The target is a type II toxin-antitoxin system HicA family toxin.

Target sequence: MPSVPVISGQKALRTFTRAGWVYTRRHGSHMILTKPGMNTTLSIPDHKELDTGTLRSLIRKSGLTVEEFINLIY

Starting antibody Fv, numbered sequentially along each chain: VH: EVQLVQSGAEVKKPGASVKVSCKASGYTFTSSQIHWVRQAPGQGLEWIGYIQPQFSYTTYRRKFQGRVTMTADTSTSTVYMELSSLRSEDTAVYYCARSGLGLYPLDYWGQGTLVTVSS VL: DVQVTQSPSSLSASVGDRVTITCRSSQSLLLRNGKNLLSWYLHKPGKAPQLLIYEASKRASGVPDRFSGSGSGTDFTLTISSLQPEDFATYYCQQYYLQPFTFGQGTKVEIK

All structures and binding outcomes here are computed, not measured.

## Trial 1

Problem: Heavy-chain Leu103 sits in CDR-H3. What does L103I do to the starting design?

Solution: Predicted affinity falls, so the starting design remains the incumbent, the best so far. Leucine rests against the target's Gly20, whereas the isoleucine variant cannot be placed reliably. Branching closer to the backbone may fit less well against the flat surface a glycine offers.

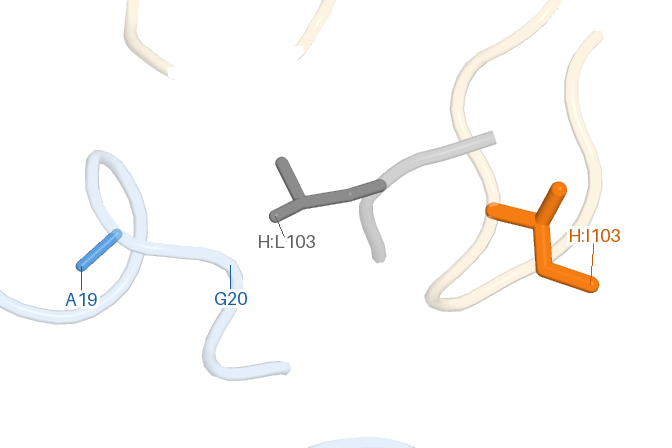
Heavy-chain L103I near target Ala19 and Gly20, with the old side chain gray, the new one orange and target residues blue. The close-ups each come from a single predicted structure, whose polar contacts are dashed; only those that persist from model to model count as bonds in the text.

## Trial 2

Problem: What if heavy-chain L103I is paired with a neighbouring mutation, as L103I+Y104Q?

Solution: The modelled interaction gets much weaker. Heavy-chain Tyr104 lies against the target's Pro36 in the incumbent, and the variant has no dependable binding geometry. Aromatic rings pair well with proline, so removing this one plausibly adds to the cost of L103I.

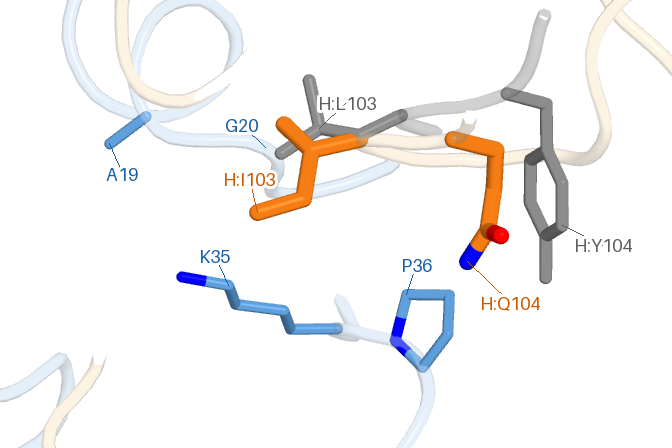
Heavy-chain L103I+Y104Q with target Ala19, Gly20, Lys35 and Pro36.

## Trial 3

Problem: How does heavy-chain Q52M+T58E+G102T+L103T, spanning CDR-H2 and CDR-H3, compare with the incumbent?

Solution: It is expected to be a weaker binder, and its placement is uncertain. In the incumbent, heavy-chain Gln52 hydrogen-bonds to the backbone of target Tyr23, and the backbone of heavy-chain Thr58 bonds to target Arg14. Methionine cannot reproduce glutamine's bond, but any of the four mutations could be responsible.

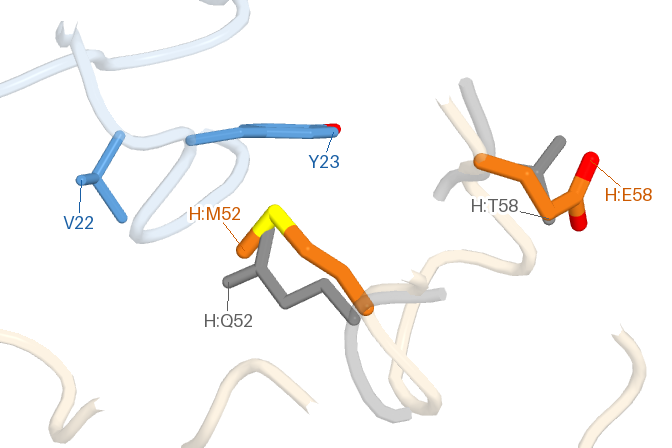
Heavy-chain Q52M+T58E with target Val22 and Tyr23.

## Trial 4

Problem: Heavy-chain Y57L replaces a CDR-H2 ring with an aliphatic side chain. What follows?

Solution: Predicted affinity is about unchanged, and the incumbent stays. Tyrosine touches the target's helical Leu13, Arg14 and Thr17 and hydrogen-bonds to Thr17; leucine keeps only Arg14. Heavy-chain Phe55 also loses target Arg25, but heavy-chain Thr59 gains target Arg18, perhaps in compensation.

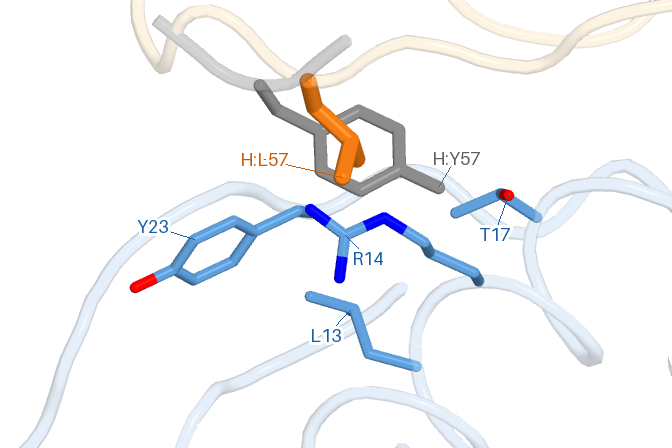
Heavy-chain Y57L with target Leu13, Arg14, Thr17 and Tyr23.

## Trial 5

Problem: What happens when heavy-chain L101G removes a side chain from CDR-H3?

Solution: Predicted affinity falls sharply. Leucine makes a hydrophobic contact with the target's Val22, and without it no convincing complex emerges. Glycine probably both empties that spot and loosens the loop.

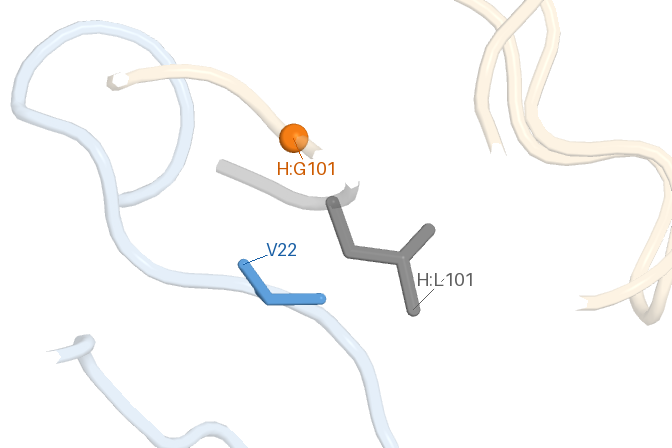
Heavy-chain L101G beside target Val22.

## Trial 6

Problem: Does isoleucine behave like leucine at heavy-chain position 57, in Y57I?

Solution: The modelled interaction gets stronger, and Y57I is carried forward. Isoleucine settles against target Tyr23 instead of the helix. Heavy-chain Phe55 loses target Arg25, and light-chain Gln99 loses its hydrogen bond to the backbone of target Thr17. The new hydrophobic fit may outweigh these losses, though the contacts alone do not explain the gain.

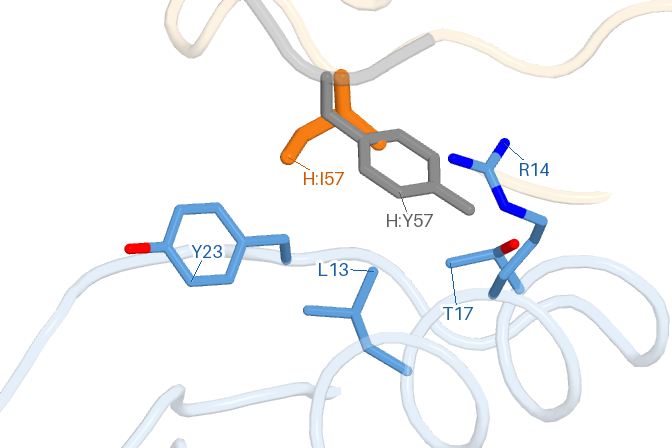
Heavy-chain Y57I with target Leu13, Arg14, Thr17 and Tyr23.

## Trial 7

Problem: What does heavy-chain I57L+S99L+L101I+L103T do to the new incumbent?

Solution: A much weaker binder is expected, with no reliable placement. Three mutations alter contacting residues: heavy-chain Ile57 on target Tyr23, heavy-chain Leu101 on target Val22, and heavy-chain Leu103 on target Ala19 and Gly20. Heavy-chain Ser99 has no persistent partner. Disturbed hydrophobic packing is a likely cause, but the blame cannot be divided.

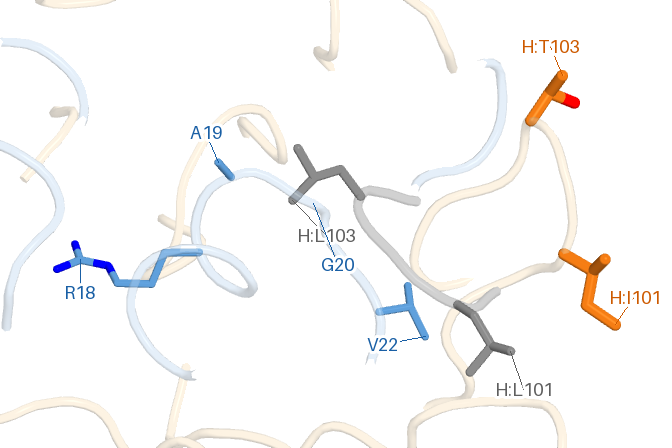
Heavy-chain L101I+L103T with target Arg18, Ala19, Gly20 and Val22.

## Trial 8

Problem: What is the effect of heavy-chain L101I alone?

Solution: The modelled interaction gets far weaker. Leucine's contact with target Val22 gives way to an uncertain pose. Since glycine and isoleucine both do badly here, the position seems to need leucine's shape as well as its hydrophobicity.

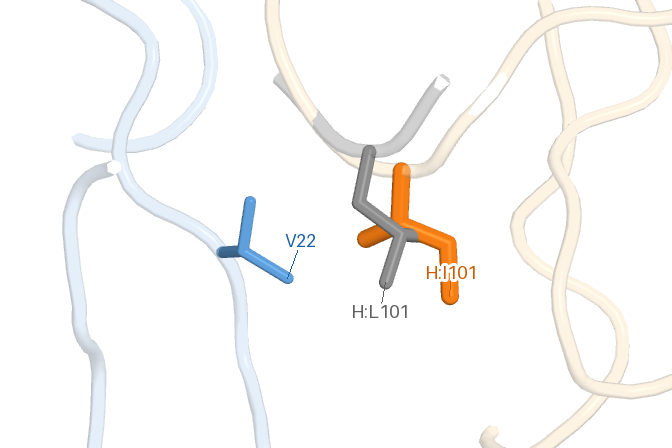
Heavy-chain L101I beside target Val22.

## Trial 9

Problem: How does heavy-chain I57F+G102K fare together with light-chain L31T+L37A in CDR-L1?

Solution: Predicted affinity rises, and all four mutations join the incumbent. The antibody shifts, and heavy-chain Phe57 covers target Leu13, Arg14 and Thr17 instead of Tyr23. Light-chain Thr31, unlike the leucine it replaces, touches target Gly37 and hydrogen-bonds to its backbone. Heavy-chain Lys102 and light-chain Ala37 make no lasting contact.

Elsewhere, heavy-chain Phe55 and Tyr104 gain target Arg25 and Val22 respectively, and light-chain Arg32 reaches target Met38. Heavy-chain Leu103 leaves target Gly20, and light-chain Leu98 leaves target Leu72. Gripping both helix and loop may explain the gain, but no mutation is isolated.

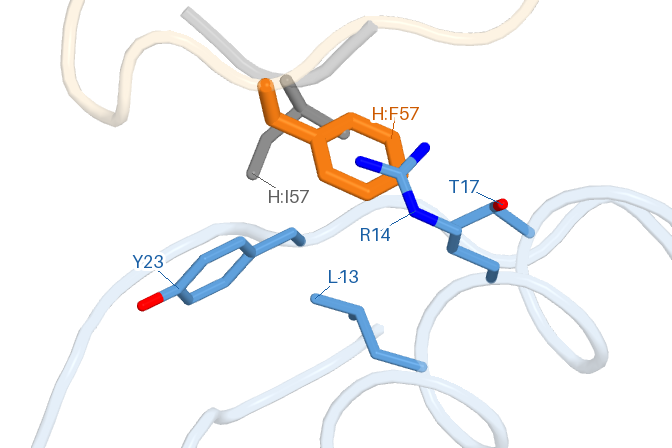
Heavy-chain I57F with target Leu13, Arg14, Thr17 and Tyr23.

## Trial 10

Problem: Heavy-chain F55P puts a proline into CDR-H2. What is the result?

Solution: The variant is expected to be a stronger binder and becomes the incumbent. Proline keeps phenylalanine's contacts with the target strand at Tyr23, Thr24 and Arg25, while heavy-chain Phe57 now also reaches target Tyr23. The compact ring may stiffen the loop in a shape that seats Phe57 better.

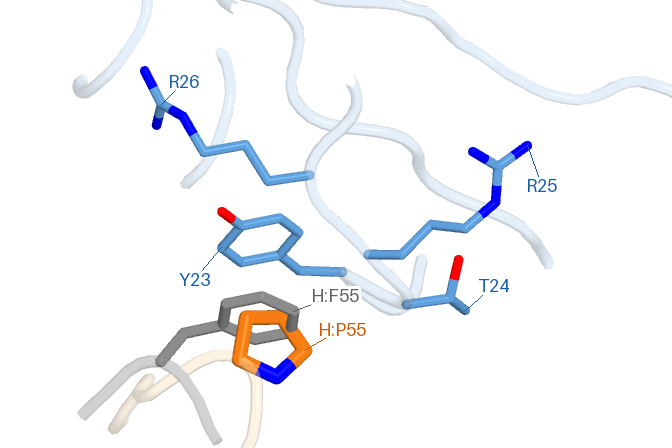
Heavy-chain F55P with target Tyr23, Thr24, Arg25 and Arg26.

## Trial 11

Problem: What does light-chain Q99Y do in CDR-L3?

Solution: Predicted affinity falls steeply. Glutamine hydrogen-bonds to the backbone of target Thr17, and both leans on target Arg18 and bonds with it backbone to backbone. Tyrosine merely rests on Thr17. Light-chain Thr31 and Asn33 also lose their bonds to target Gly37 and Asn39, suggesting that glutamine helps position the light chain.

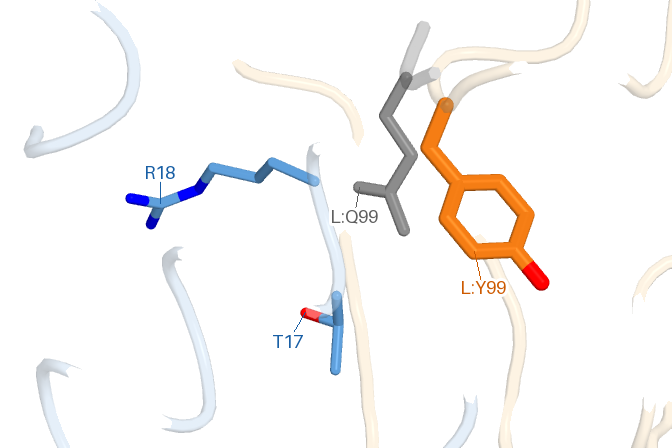
Light-chain Q99Y with target Thr17 and Arg18.

## Trial 12

Problem: What comes of combining heavy-chain F57N with light-chain R32Y+Y97F+L98F?

Solution: The modelled interaction gets much weaker, and the new contacts cannot be trusted. Asparagine lacks the broad ring that heavy-chain Phe57 lays across the target's helix and Tyr23. The light-chain mutations could also matter, since they alter Arg32 and Leu98, which meet target Met38 and Ala19, and the lightly engaged Tyr97.

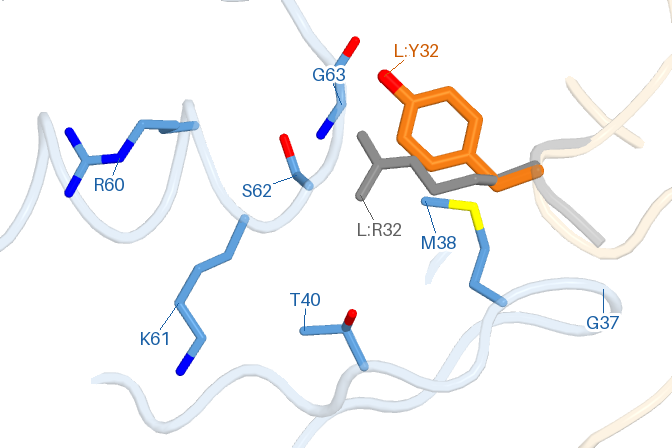
Light-chain R32Y with target Gly37, Met38, Thr40 and Arg60 to Gly63.

## Trial 13

Problem: Heavy-chain K102W and light-chain N33Q each enlarge a side chain. How does the pair fare?

Solution: A far weaker binder is expected. Lysine only grazes target Pro36, whereas tryptophan meets target Ala19, Leu64, Glu68 and Leu72 in a shifted pose. Light-chain Asn33 hydrogen-bonds to target Gly37 and Asn39 and touches Met38; glutamine bonds instead to the backbone of target Gly63. Light-chain Thr31 also loses target Gly37. The new packing apparently cannot repay the lost hold on that loop.

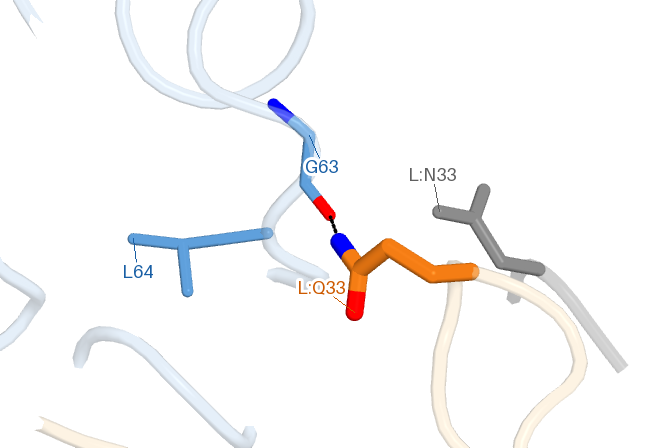
Light-chain N33Q with target Gly63 and Leu64, the old binder overlaid on the new pose.

## Trial 14

Problem: How does the interface respond to heavy-chain Q52D+S56T+F57S+Y104E?

Solution: Predicted affinity falls a long way, and no clear pose remains. The mutations remove one ring from the target's helix and another from its Val22 and Pro36. Aspartate also cannot donate a hydrogen bond as glutamine can, which may matter at the backbone of target Tyr23. These possible costs are not separated.

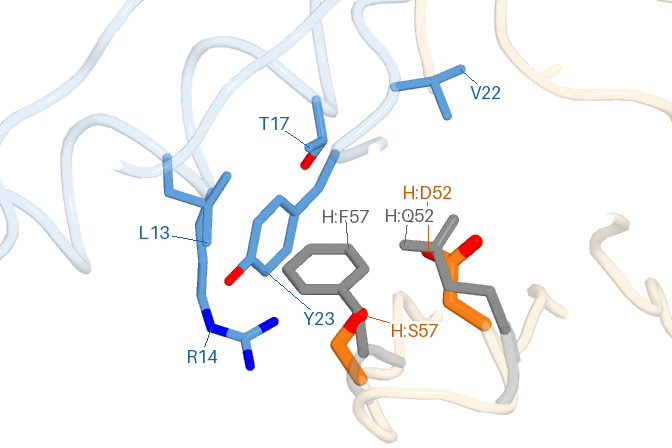
Heavy-chain Q52D+F57S with target Leu13, Arg14, Thr17, Val22 and Tyr23.

## Trial 15

Problem: What is the effect of heavy-chain P55V+T58A+Y104G with light-chain L98Y?

Solution: The modelled interaction gets far weaker. In the heavy chain, Val55 misses target Thr24, Gly104 loses target Val22 and only brushes Pro36, and Gln52 loses its bond to target Tyr23. Heavy-chain Ala58 keeps the backbone bond to target Arg14, and light-chain Tyr98 still meets target Ala19. New contacts, including heavy-chain Gln33 on target Val22, seem not to compensate.

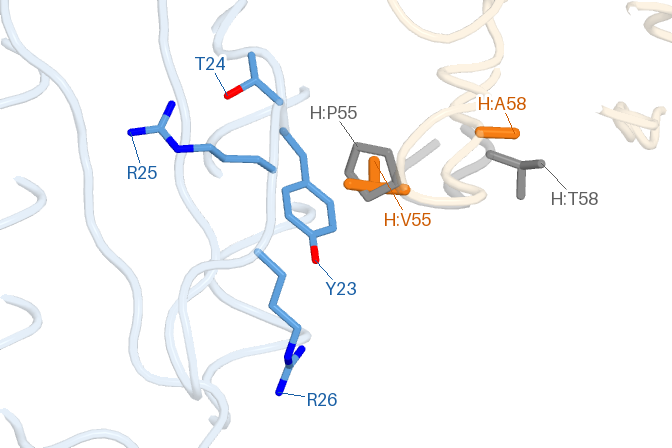
Heavy-chain P55V+T58A with target Tyr23, Thr24, Arg25 and Arg26.

## Trial 16

Problem: How does heavy-chain Y50K+F57I+Y104F with light-chain N33F compare with the incumbent?

Solution: It is expected to be a much weaker binder, with an unresolved pose. Phenylalanine cannot make the side-chain hydrogen bonds that light-chain Asn33 offers the target's Gly37 to Asn39 loop. Heavy-chain Lys50 also brings a charge where tyrosine skims target Thr17 and Trp21. Either could hurt, as could the other two mutations.

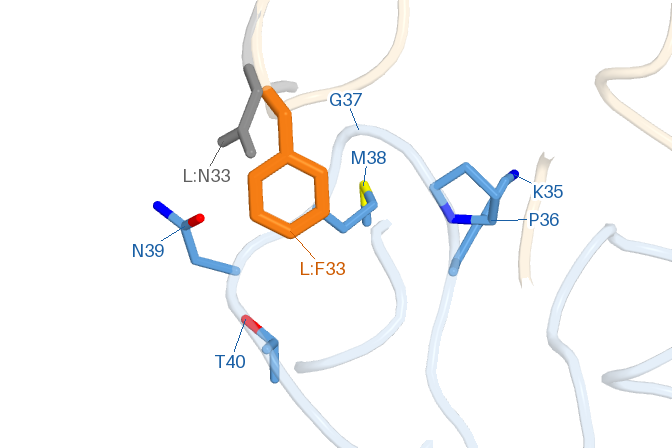
Light-chain N33F with target Lys35 to Thr40.

## Trial 17

Problem: Heavy-chain P55F+F57L recreates the CDR-H2 of trial 4. What does it do now?

Solution: Predicted affinity falls heavily. The incumbent's proline and phenylalanine span the target's strand and helix, while their replacements yield no dependable complex. A pair that matches the starting design need not match a later one, perhaps because the shifted pose demands a different fit.

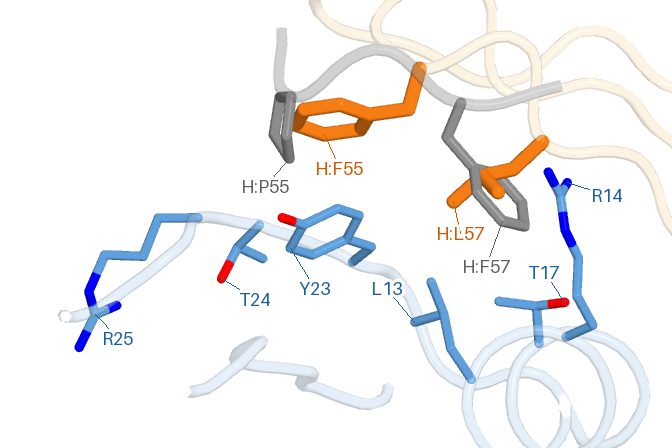
Heavy-chain P55F+F57L with target Leu13, Arg14, Thr17 and Tyr23 to Arg25.

## Trial 18

Problem: What happens when heavy-chain L103T accompanies light-chain R32D?

Solution: The modelled interaction gets stronger, and both mutations are kept. Light-chain Asp32 retains the contact with target Met38 and adds a backbone-to-backbone hydrogen bond with target Gly37. Its negative charge may also suit the target's nearby Arg60 and Lys61. Heavy-chain Leu103 has no steady partner in the incumbent, and threonine just brushes target Pro36. Neither mutation can be credited alone.

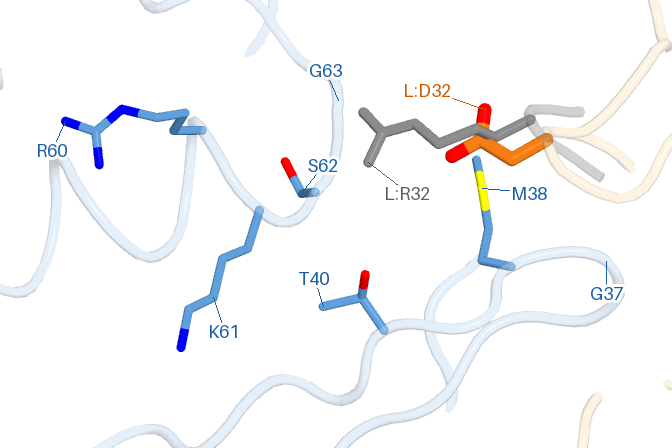
Light-chain R32D with target Gly37, Met38, Thr40 and Arg60 to Gly63.

## What this target wants

The design from trial 18 is the best overall and is expected to be a far stronger binder than the start. It carries heavy-chain F55P+Y57F+G102K+L103T and light-chain L31T+R32D+L37A, and its interface is predicted with confidence.

Final design: VH: EVQLVQSGAEVKKPGASVKVSCKASGYTFTSSQIHWVRQAPGQGLEWIGYIQPQPSFTTYRRKFQGRVTMTADTSTSTVYMELSSLRSEDTAVYYCARSGLKTYPLDYWGQGTLVTVSS VL: DVQVTQSPSSLSASVGDRVTITCRSSQSLLTDNGKNALSWYLHKPGKAPQLLIYEASKRASGVPDRFSGSGSGTDFTLTISSLQPEDFATYYCQQYYLQPFTFGQGTKVEIK

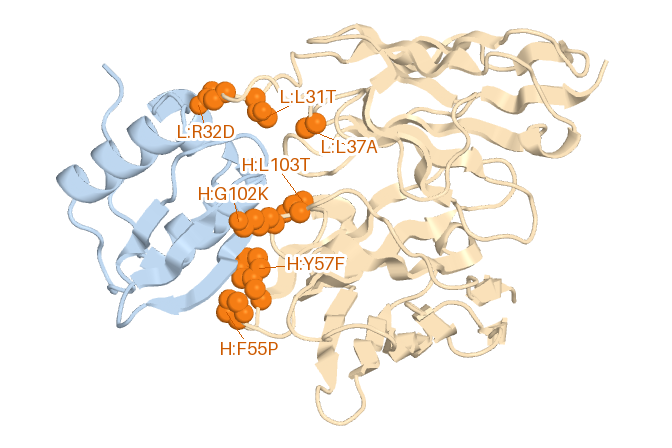
The final complex, with the target pale blue, the binder pale orange and side chains that differ from the start as orange spheres.

On the target's helix and adjoining strand, the predictions favor heavy-chain Pro55 against target Tyr23 to Arg25, and a hydrophobic residue at heavy-chain position 57, with phenylalanine bridging both surfaces in the final pose. Heavy-chain Gln52 and the backbone of heavy-chain Thr58 add hydrogen bonds. Heavy-chain position 101 favors leucine, which ends up with heavy-chain Lys102 against target Thr24.

In the light chain, the predictions favor small polar residues, Thr31, Asp32 and Asn33, along the target's Gly37 to Asn39 loop. They also favor light-chain Gln99 bonding to the backbone of target Thr17 and Arg18, with light-chain Leu98 on target Ala19.

The clearest things to avoid are glycine or isoleucine at heavy-chain 101, tyrosine at light-chain 99 and, in the starting pose, isoleucine at heavy-chain 103. The predictions also disfavor small polar residues at heavy-chain 57, replacing heavy-chain Tyr104 and enlarging light-chain Asn33, although that evidence comes only from combined mutations.